Client: The target is an N-acetyltransferase from Paenibacillus.

Target sequence: MNIRLMEERDQDSMIELWLRGSEQAHHFIPMEYWSSKQSEMKNVYLPMSESYVLEIDGHIRGFISIVGSYLAALFIDPEYQSQGYGRKLLDHIKSRQERLELKVYKANEQAVQFYSRHGFKVQQEMLDPDTRQPEYLMEWTKSK

Starting minibinder: EDEELYRVLRRFYSKETSRRLLEVIREHGLVPELREELREFLENGSIDGIPQFLFQFLQENVGDFRARI

Predicted starting complex, target first:
């Protein structure tokens, strides 16, 4: 198991993982929504971000993306979930940050619970205008 | 074309990414709004904060690809 900075050659694998993860975790949103954003994810979103990949036996099985203090993405291969890899990626980022914030759909109960267990607290509930789904703004601050 | 904005983007992103970002901003008619908000941001923030500012600007005005788990 290895965590390293994303390289350009990783982007297609990351997009594939992101789509499979979205299909699993965001089933309450039509898959067309995520599929329609592939090009922007690859050509705009990922290049704008600082991303780290989790690699197991030469394959990308997870990644985490940040932009400043905003945690933009955290995905684990569905077949590799519940093995502590999400925490390992998150801990990698936390060691470099004083504060993190994120948005998570309220209906994604597993993700809300995951972030809560890892020190994030709900700050605000709002509506995502694109998907019309309720979402939480959550924040983590490094303890003294 | 806005050469000033392009030079700002090029401090943080490749030529290809900077061109794509500027294209998206222009297609949505957002160049004047970005210039105003960026100038205002820089009065109180640092240059190192521009990537997060720009990302949030795009999320608010163009739409986003929220990756949530």
């Amino acid at each position: 198991m290895n965590i390293r900075l994303m390289e350009e050659r990783d982007q297609d694998s990351m997009i594939e993982l992101w789509l499979r993860g979205s299909e699993q975790a965001h089933h309450f949103i039509p898959m067309e929504y995520w599929s329609s954003k592939q090009s922007e994810m690859k050509n705009v979103y990922l290049p704008m971000s600082e991303s780290y990949v989790l690699e197991i036996d030469g394959h990308i099985r997870g990644f985490i993306s940040i932009v400043g203090s905003y945690l933009a993405a955290l995905f684990i291969d569905p077949e590799y979930q519940s093995q502590g890899y999400g925490r390992k990626l998150l801990d990698h980022i936390k060691s470099r940050q004083e504060r993190l914030e994120l948005k998570v759909y309220k209906a994604n109960e597993q993700a809300v619970q995951f972030y809560s267990r890892h020190g994030f607290k709900v700050q605000q509930e709002m509506l995502d205008p694109d998907t019309r789904q309720p979402e939480y703004l959550m924040e983590w601050t490094k303890s003294k | 074309e806005d050469e000033e904005l392009y030079r700002v983007l090029r401090r943080f992103y490749s030529k290809e990414t900077s061109r794509r970002l500027l294209e998206v901003i222009r297609e949505h008619g957002l160049v004047p709004e970005l210039r105003e908000e960026l100038r205002e941001f820089l009065e109180n923030g640092s240059i190192d904060g521009i990537p997060q500012f720009l990302f949030q600007f795009l999320q608010e005005n163009v739409g986003d690809f929220r990756a949530r788990i």

Consultant: Every structure and binding outcome here comes from computation rather than experiment.

Client: The starting binder is our reference, and it has no reliable pose from which to read contacts. If L21A in its second helix and L58K in its fourth were the only differences, would predicted binding remain the same?

Consultant: No, it would decrease. The pose stays uncertain, so contacts offer no explanation.

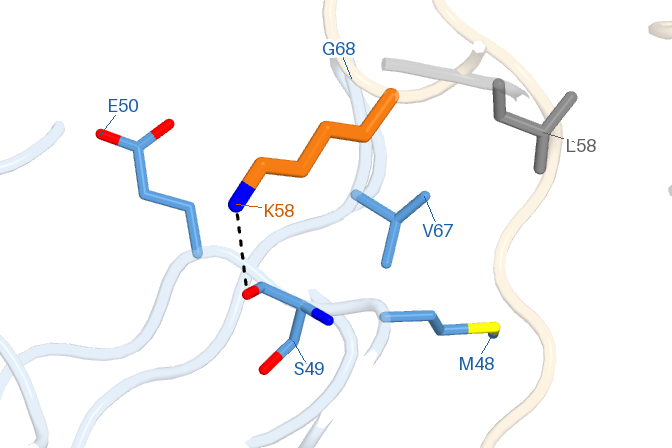
L58K near target M48, S49 and V67, with the old binder overlaid on the new pose; close-ups show old side chains gray, new ones orange and target residues blue. Each close-up shows one of several predicted models, with close polar atoms joined by dashes; the discussion ignores those that don't recur across predictions.

Client: Suppose Y13W in a loop, L21V in the second helix and Q52T in the fourth were present. Would this become a poorer binder?

Consultant: Yes, a poorer one is predicted. Neither version settles convincingly on the target, and the three effects cannot be separated.

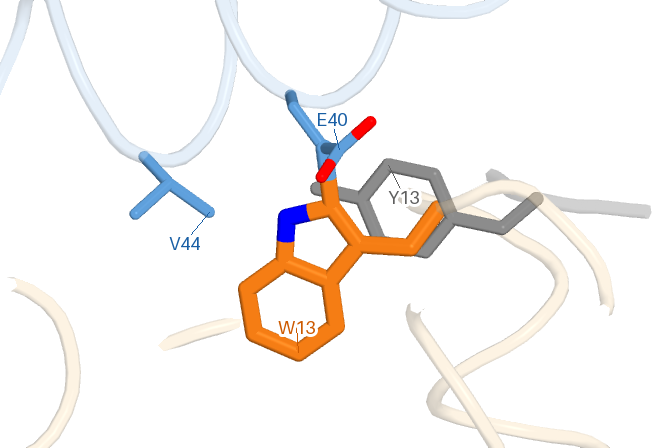
Y13W near target E40 and V44, with the old binder overlaid on the new pose.

Client: If we make L58A, plus R68F in the binder's tail loop, do we lose affinity?

Consultant: No, predicted affinity is kept, and the reference stays. A58 grazes target Y45, while F68 rests against target H26 and F75 and forms a backbone-to-backbone hydrogen bond with L74. These contacts bring no clear gain.

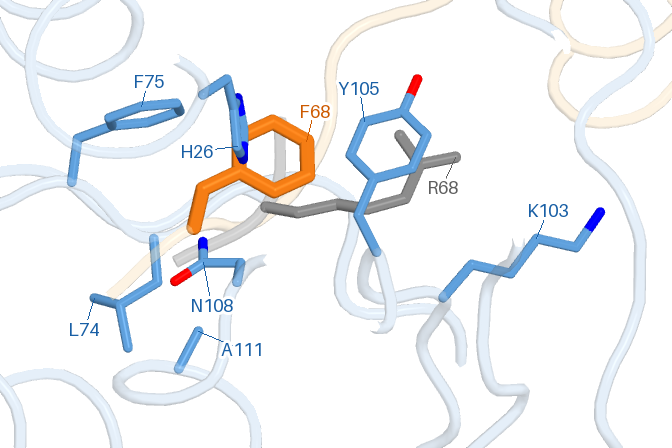
R68F beside target H26, L74 and F75.

Client: Is it true that Y13M alone would leave binding unaffected?

Consultant: No, modelled binding would drop. Both tryptophan and methionine here appear in weaker designs, but without a dependable pose, the reason is unclear.

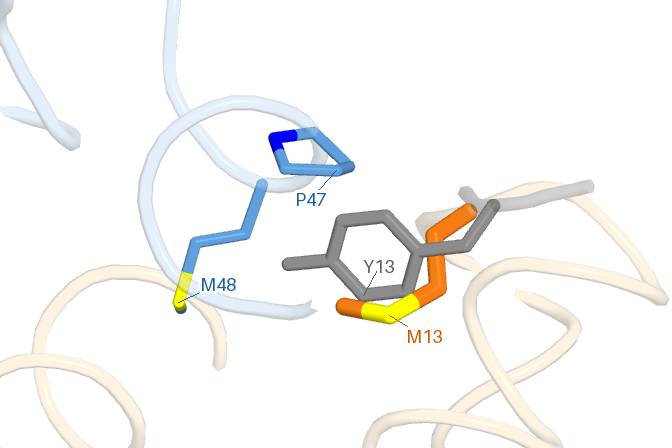
Y13M near target P47 and M48.

Client: Evaluate T17A and L21N in the second helix, with I69F at the binder's tip: better, worse or equivalent?

Consultant: A worse binder, by prediction. Asparagine is polar and generally less suited to helices than leucine, which might contribute, but the placement remains too doubtful to say.

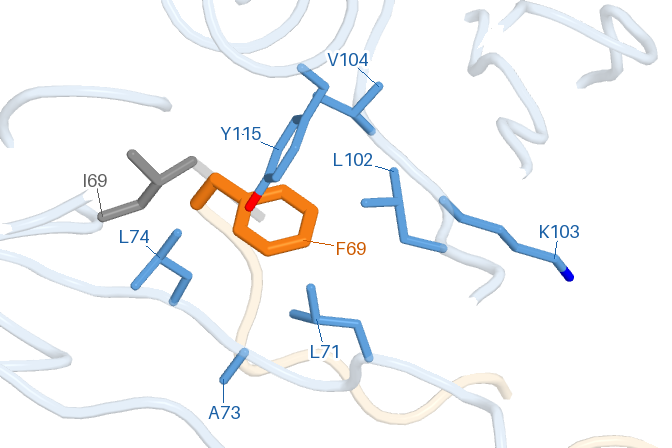
I69F near target L71, L74, V104 and Y115.

Client: Categorise L58V with F65L in the tail: affinity-enhancing, affinity-reducing or affinity-neutral.

Consultant: Affinity-neutral in the prediction, so neither is kept. V58 leans on target Y45, and L65 sits against target W18, M41 and Y45. Those hydrophobic surroundings plausibly suit leucine, though it offers no advantage here.

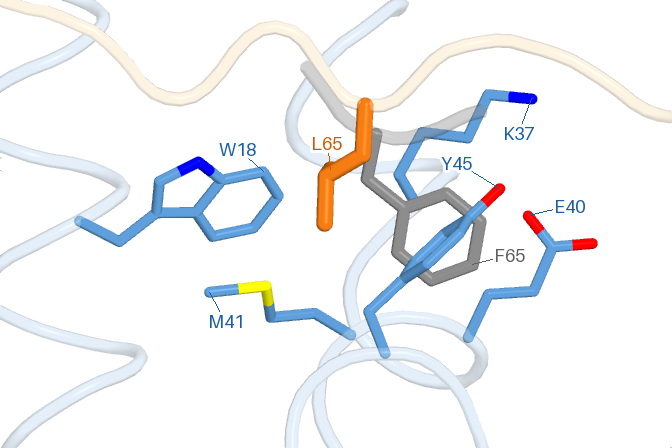
F65L among target W18, M41 and Y45.

Client: If Q59G in the fourth helix were the only difference from the reference, would binding remain the same?

Consultant: Yes, it is expected to stay about the same, with the pose still unresolved. Simply removing the glutamine side chain achieves little.

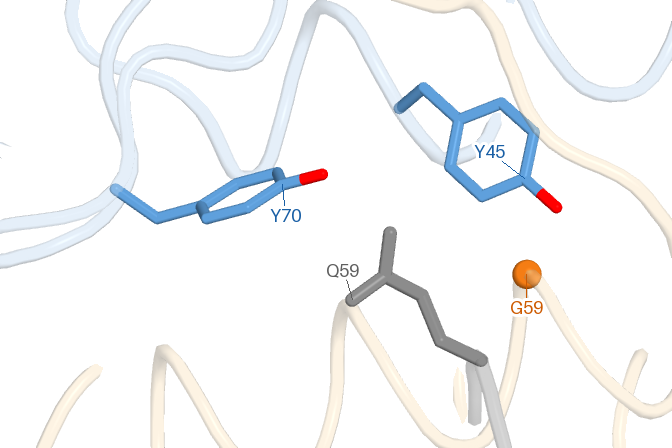
Q59G near target Y45 and Y70.

Client: Suppose Q59E and R68A were present, again at positions with no established contacts. Would this become a poorer binder?

Consultant: No, a far better one is predicted, and it becomes the reference. E59 packs against target Y70 and hydrogen-bonds to it. A68 touches target F75 and pairs its backbone with that of L74. Glutamate is a good acceptor for a tyrosine hydroxyl, and alanine may let the tail lie close to the target's strand. Neither substitution can take the credit alone.

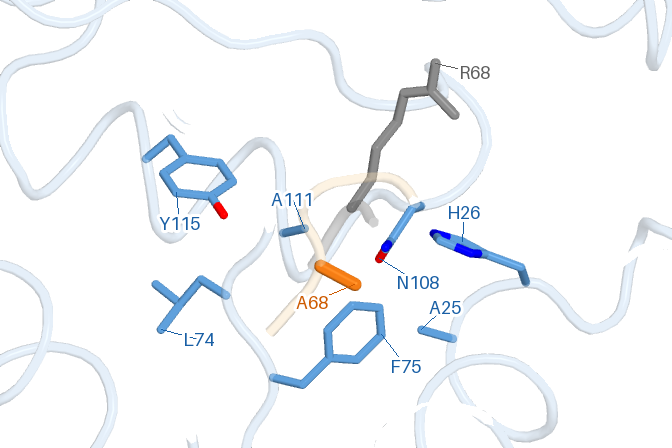
R68A beside target L74, F75 and Y115.

Client: Binder R20 now hydrogen-bonds to target N43, E59 holds Y70, and F65 contacts target W18, M41, Y45, A72 and A73. If we make R20Y, E59H and F65L, do we lose affinity?

Consultant: Yes, predicted affinity falls sharply, and the pose becomes unreliable. Leucine at 65 was tolerated earlier, albeit in a weak design, so disrupting the polar contacts at 20 or 59 is a plausible, unproven cause.

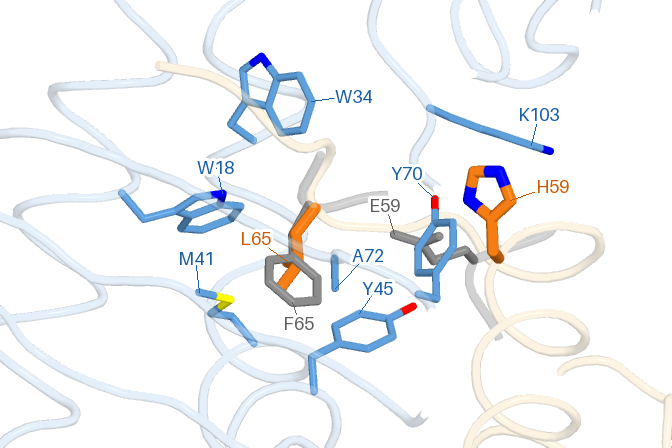
F65L and E59H with target W18, M41, Y45 and Y70.

Client: D64 in the binder's tail hydrogen-bonds to target Y33 and Y105, and lies near target D128 and D130. Is it true that D64G would leave binding unaffected?

Consultant: No, predicted binding would rise, giving a new reference. G64 retains the backbone hydrogen bond to Y33. Binder V62 gains contact with target E40, and A68 a backbone bond to target Y115, while a few neighbouring contacts lapse. Removing a negative charge beside two target aspartates probably outweighs the lost side-chain bonds, and glycine's flexibility may help too.

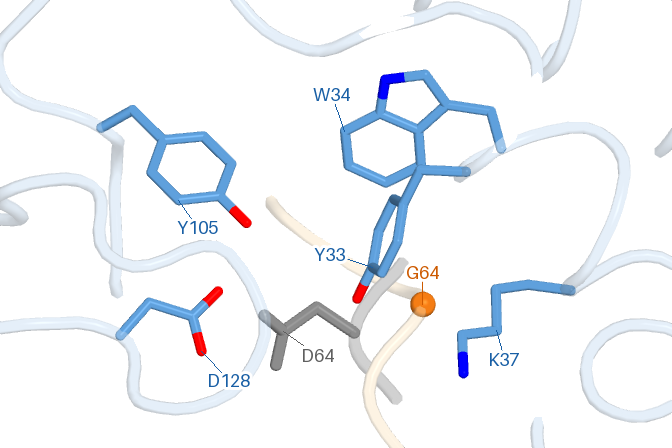
D64G near target Y33, Y105 and D128.

Client: Binder L21 touches target V44 and M48, Q56 lies against Y70, and F65 keeps its hydrophobic neighbours. Evaluate L21V, Q56L and F65I: better, worse or equivalent?

Consultant: A better binder is predicted, and all three enter the reference. V21 keeps M48, L56 keeps Y70, and I65 keeps W18, M41 and A72, while V62 loses target E40. Contacts shrink, so they do not readily explain the gain. Leucine may suit the tyrosine ring better than glutamine, but no design isolates that.

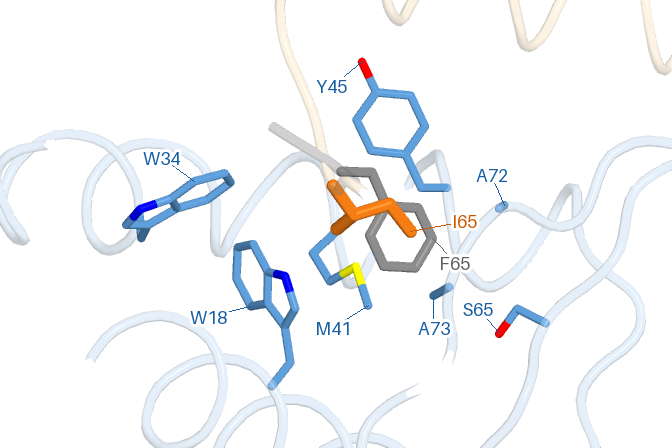
F65I among target W18, M41 and A72.

Client: R20 still bonds to target N43, while the backbones of binder V62 and G63 bond to target K37 and Y45, respectively. Categorise R20Y, V62Q and G63H: enhancing, reducing or neutral.

Consultant: Strongly affinity-reducing, as modelled. Y20 touches N43 without a hydrogen bond, and Q62 only skims the surface. H63 makes new contacts with target Y33, K37 and D130, yet binder L58 loses its backbone bond to target Y45. A side chain at 63 may distort the exit from the helix, although R20Y also appeared in an earlier large loss.

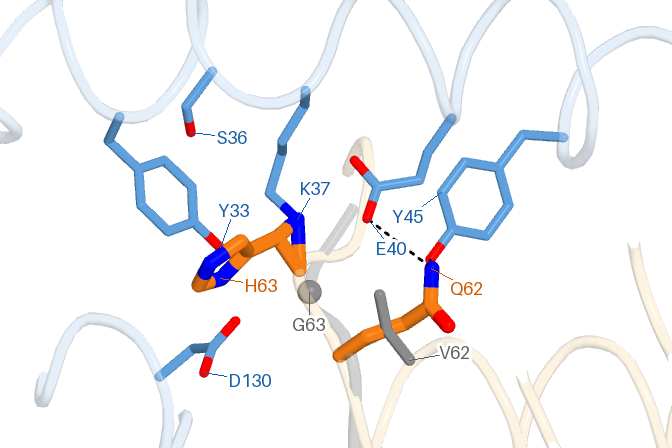
G63H and V62Q near target Y33, K37, Y45 and D130.

Client: Binder Q52 packs against target V67 and Y70 and hydrogen-bonds to E101 and the S69 backbone. E60 just brushes target P129, and I65 sits in its hydrophobic pocket. If Q52R, E60F and I65V were the only differences, would binding remain the same?

Consultant: No, it is predicted to decrease greatly, leaving no trustworthy pose. Arginine may be too long for glutamine's bonding arrangement, and valine may underfill the pocket, but both are conjectures.

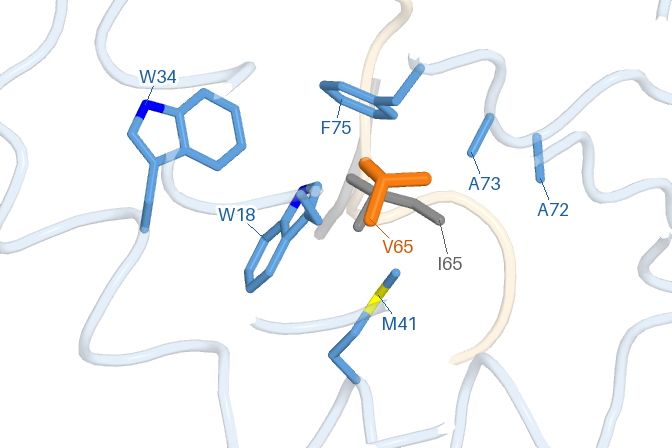
I65V among target W18, M41 and A72.

Client: Q52 and E59 both engage target Y70, and binder I69 nestles against target L74, A111 and F114. Suppose Q52Y, E59W and I69N were present. Would this become a poorer binder?

Consultant: Yes, a much poorer one is predicted. Y52 keeps Y70 and E101 but loses V67 and the S69 bond. W59 meets Y70 without a hydrogen bond, N69 retains only F114, and binder F55 loses target M48. Lost hydrogen bonds and a polar amide on a hydrophobic patch could each be costly.

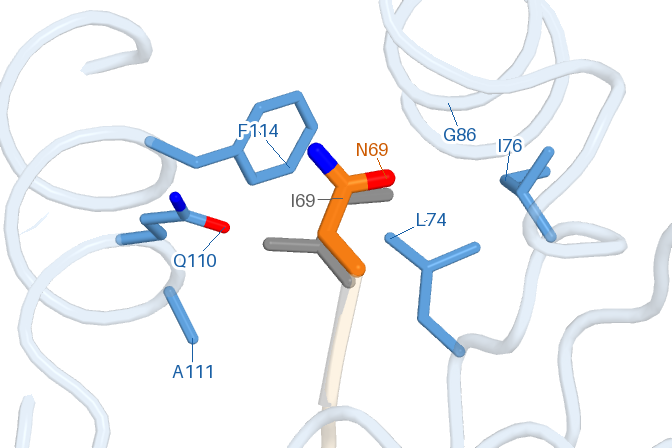
I69N near target L74, A111 and F114.

Client: Binder L56 rests on target Y70, and G63 has its backbone bond to target Y45. If we make L56V and G63R, do we lose affinity?

Consultant: Yes, computed affinity falls steeply. V56 still reaches Y70. R63 contacts target Y33 and D130, but the Y45 bond disappears. Both designs replacing G63 fare badly, suggesting that this turn needs glycine's backbone freedom, though valine's lower helix preference could also matter.

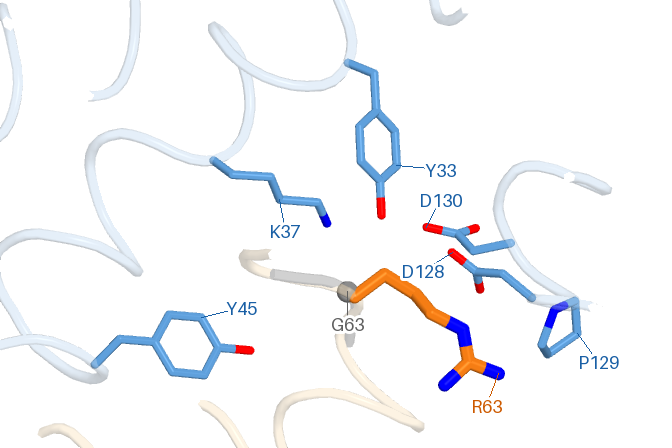
G63R near target Y33, Y45 and D130.

Client: Y6, in the binder's first helix, makes no consistent target contact. Is it true that Y6F would leave binding unaffected?

Consultant: Yes, predicted binding is essentially unaffected, and the reference stands. F6 also stays off the interface, so the hydroxyl presumably matters little.

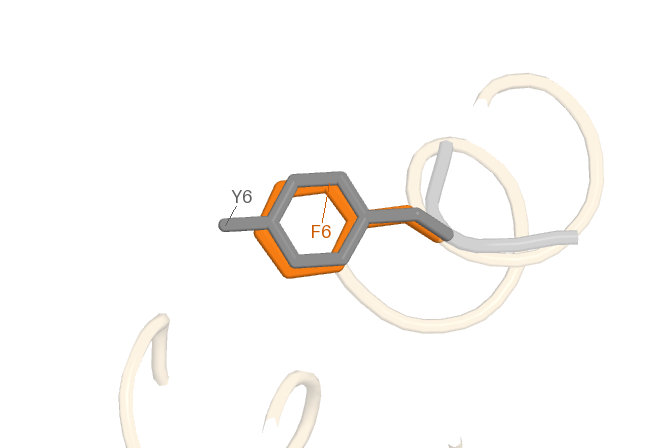
Y6F, with no target residue close enough to draw.

Client: In the binder's fourth helix, P51 lightly touches target M48 and V67, and L54 grazes M48. Evaluate P51L with L54V: better, worse or equivalent?

Consultant: A far worse binder is expected. L51 only brushes V67, V54 packs against M48, and binder R20 loses its bond to target N43. These modest shifts hardly explain the drop. Proline may help start the helix, or leucine may support the binder's core.

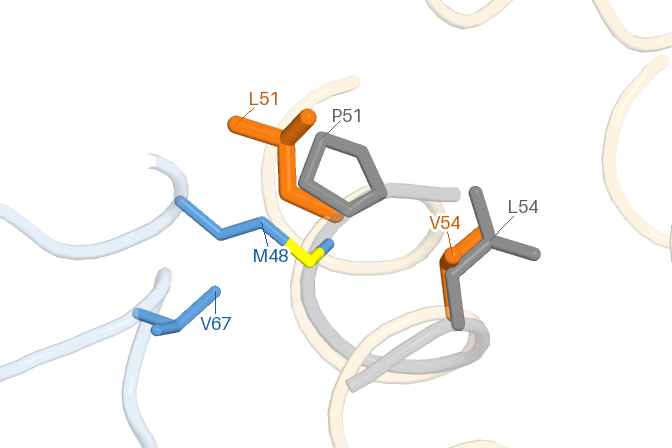
P51L and L54V beside target M48 and V67.

Client: Binder L56 contacts target Y70, A67 contacts Y115, and A68 touches F75 while pairing with the L74 backbone. Categorise L56F, A67Y and A68M: enhancing, reducing or neutral.

Consultant: Heavily affinity-reducing in the prediction. F56 stays on Y70, but the tail rearranges. Y67 moves to target A72, A73 and F75, and M68 to target L71, A73, V104, Y115 and N108. The L74 pairing vanishes, binder I65 loses A72, and I69 loses target A111. The added bulk likely pushes the tail out of register.

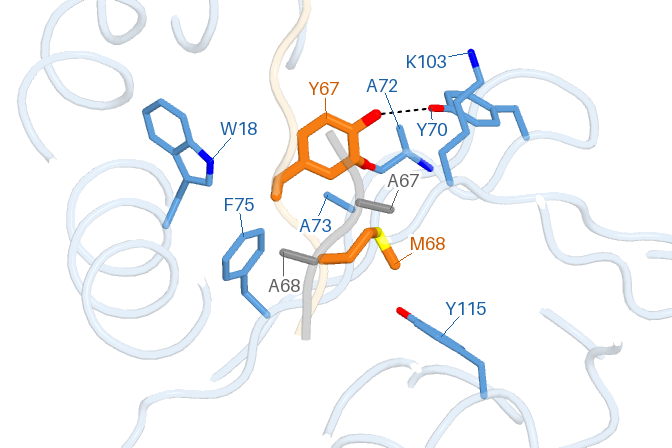
A67Y and A68M near target A72, A73, F75 and Y115, with the old binder overlaid on the new pose.

Client: Binder E59 bonds to target Y70, E60 lies at the edge of P129, and A68 sits against L74 and F75. If E59Y, E60I and A68F were the only differences, would binding remain the same?

Consultant: No, predicted binding would decrease greatly, and no dependable pose remains. Phenylalanine at 68 managed the L74 pairing in an earlier, weak design, so its size need not be the cause. Losing E59 is also suspect, since every design replacing that glutamate does badly, though always alongside other substitutions.

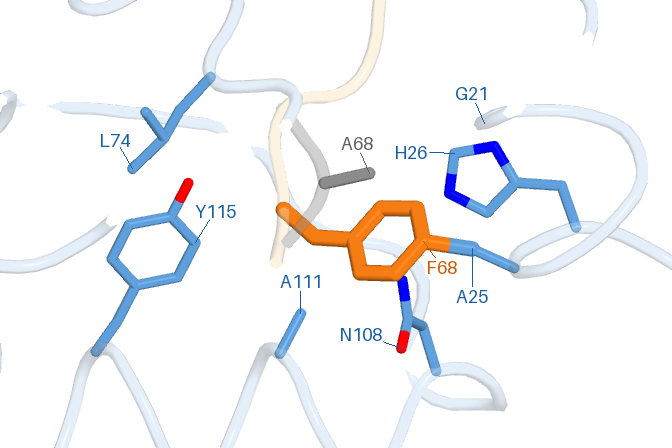
A68F near target H26, L74 and Y115.

Client: Which design is best overall, and what does this target want?

Consultant: The best carries L21V, Q56L, Q59E, D64G, F65I and R68A. It has a confidently modelled interface and is predicted to bind far better than the start.

Final sequence: EDEELYRVLRRFYSKETSRRVLEVIREHGLVPELREELREFLENGSIDGIPQFLFLFLEENVGGIRAAI

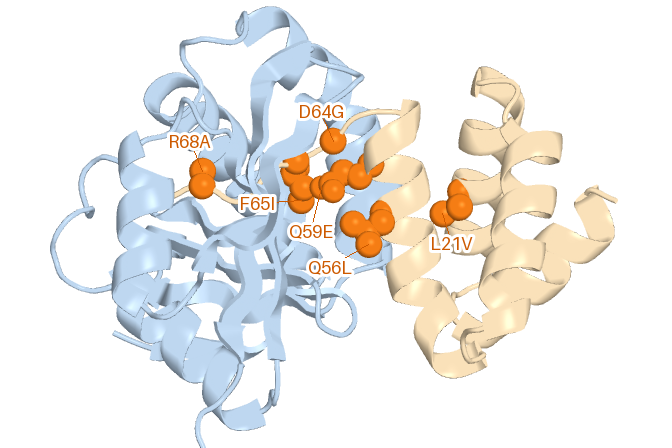
The whole final complex, with the target pale blue, the binder pale orange and side chains that differ from the start as orange spheres.

Consultant: The predictions favor an interface carried by the binder's fourth helix and tail. On the helix, hydrophobic F55, L56 and L58 together cover target Y45, M48 and Y70, while Q52 and E59 supply hydrogen bonds to target S69, E101 and Y70. Binder Y13, V21 and R20 add support at target M48 and N43.

In the tail, they favor glycines at 63 and 64, isoleucine at 65 against target W18, M41 and A72, and small alanines at 67 and 68, with backbone pairing to target L74. Hydrophobic I69 caps the patch at target A111 and F114. Binder R66, never varied, forms salt bridges with target D128 and E135.

The clearest thing to avoid is aspartate at 64, beside the target's acidic residues. Evidence from combined substitutions also argues against bulk at 63, 67 and 68, a polar residue at 69, aromatics at 20, 52 and 59, and changing P51 and L54 together. A well-seated backbone appears to count for more than extra contacts.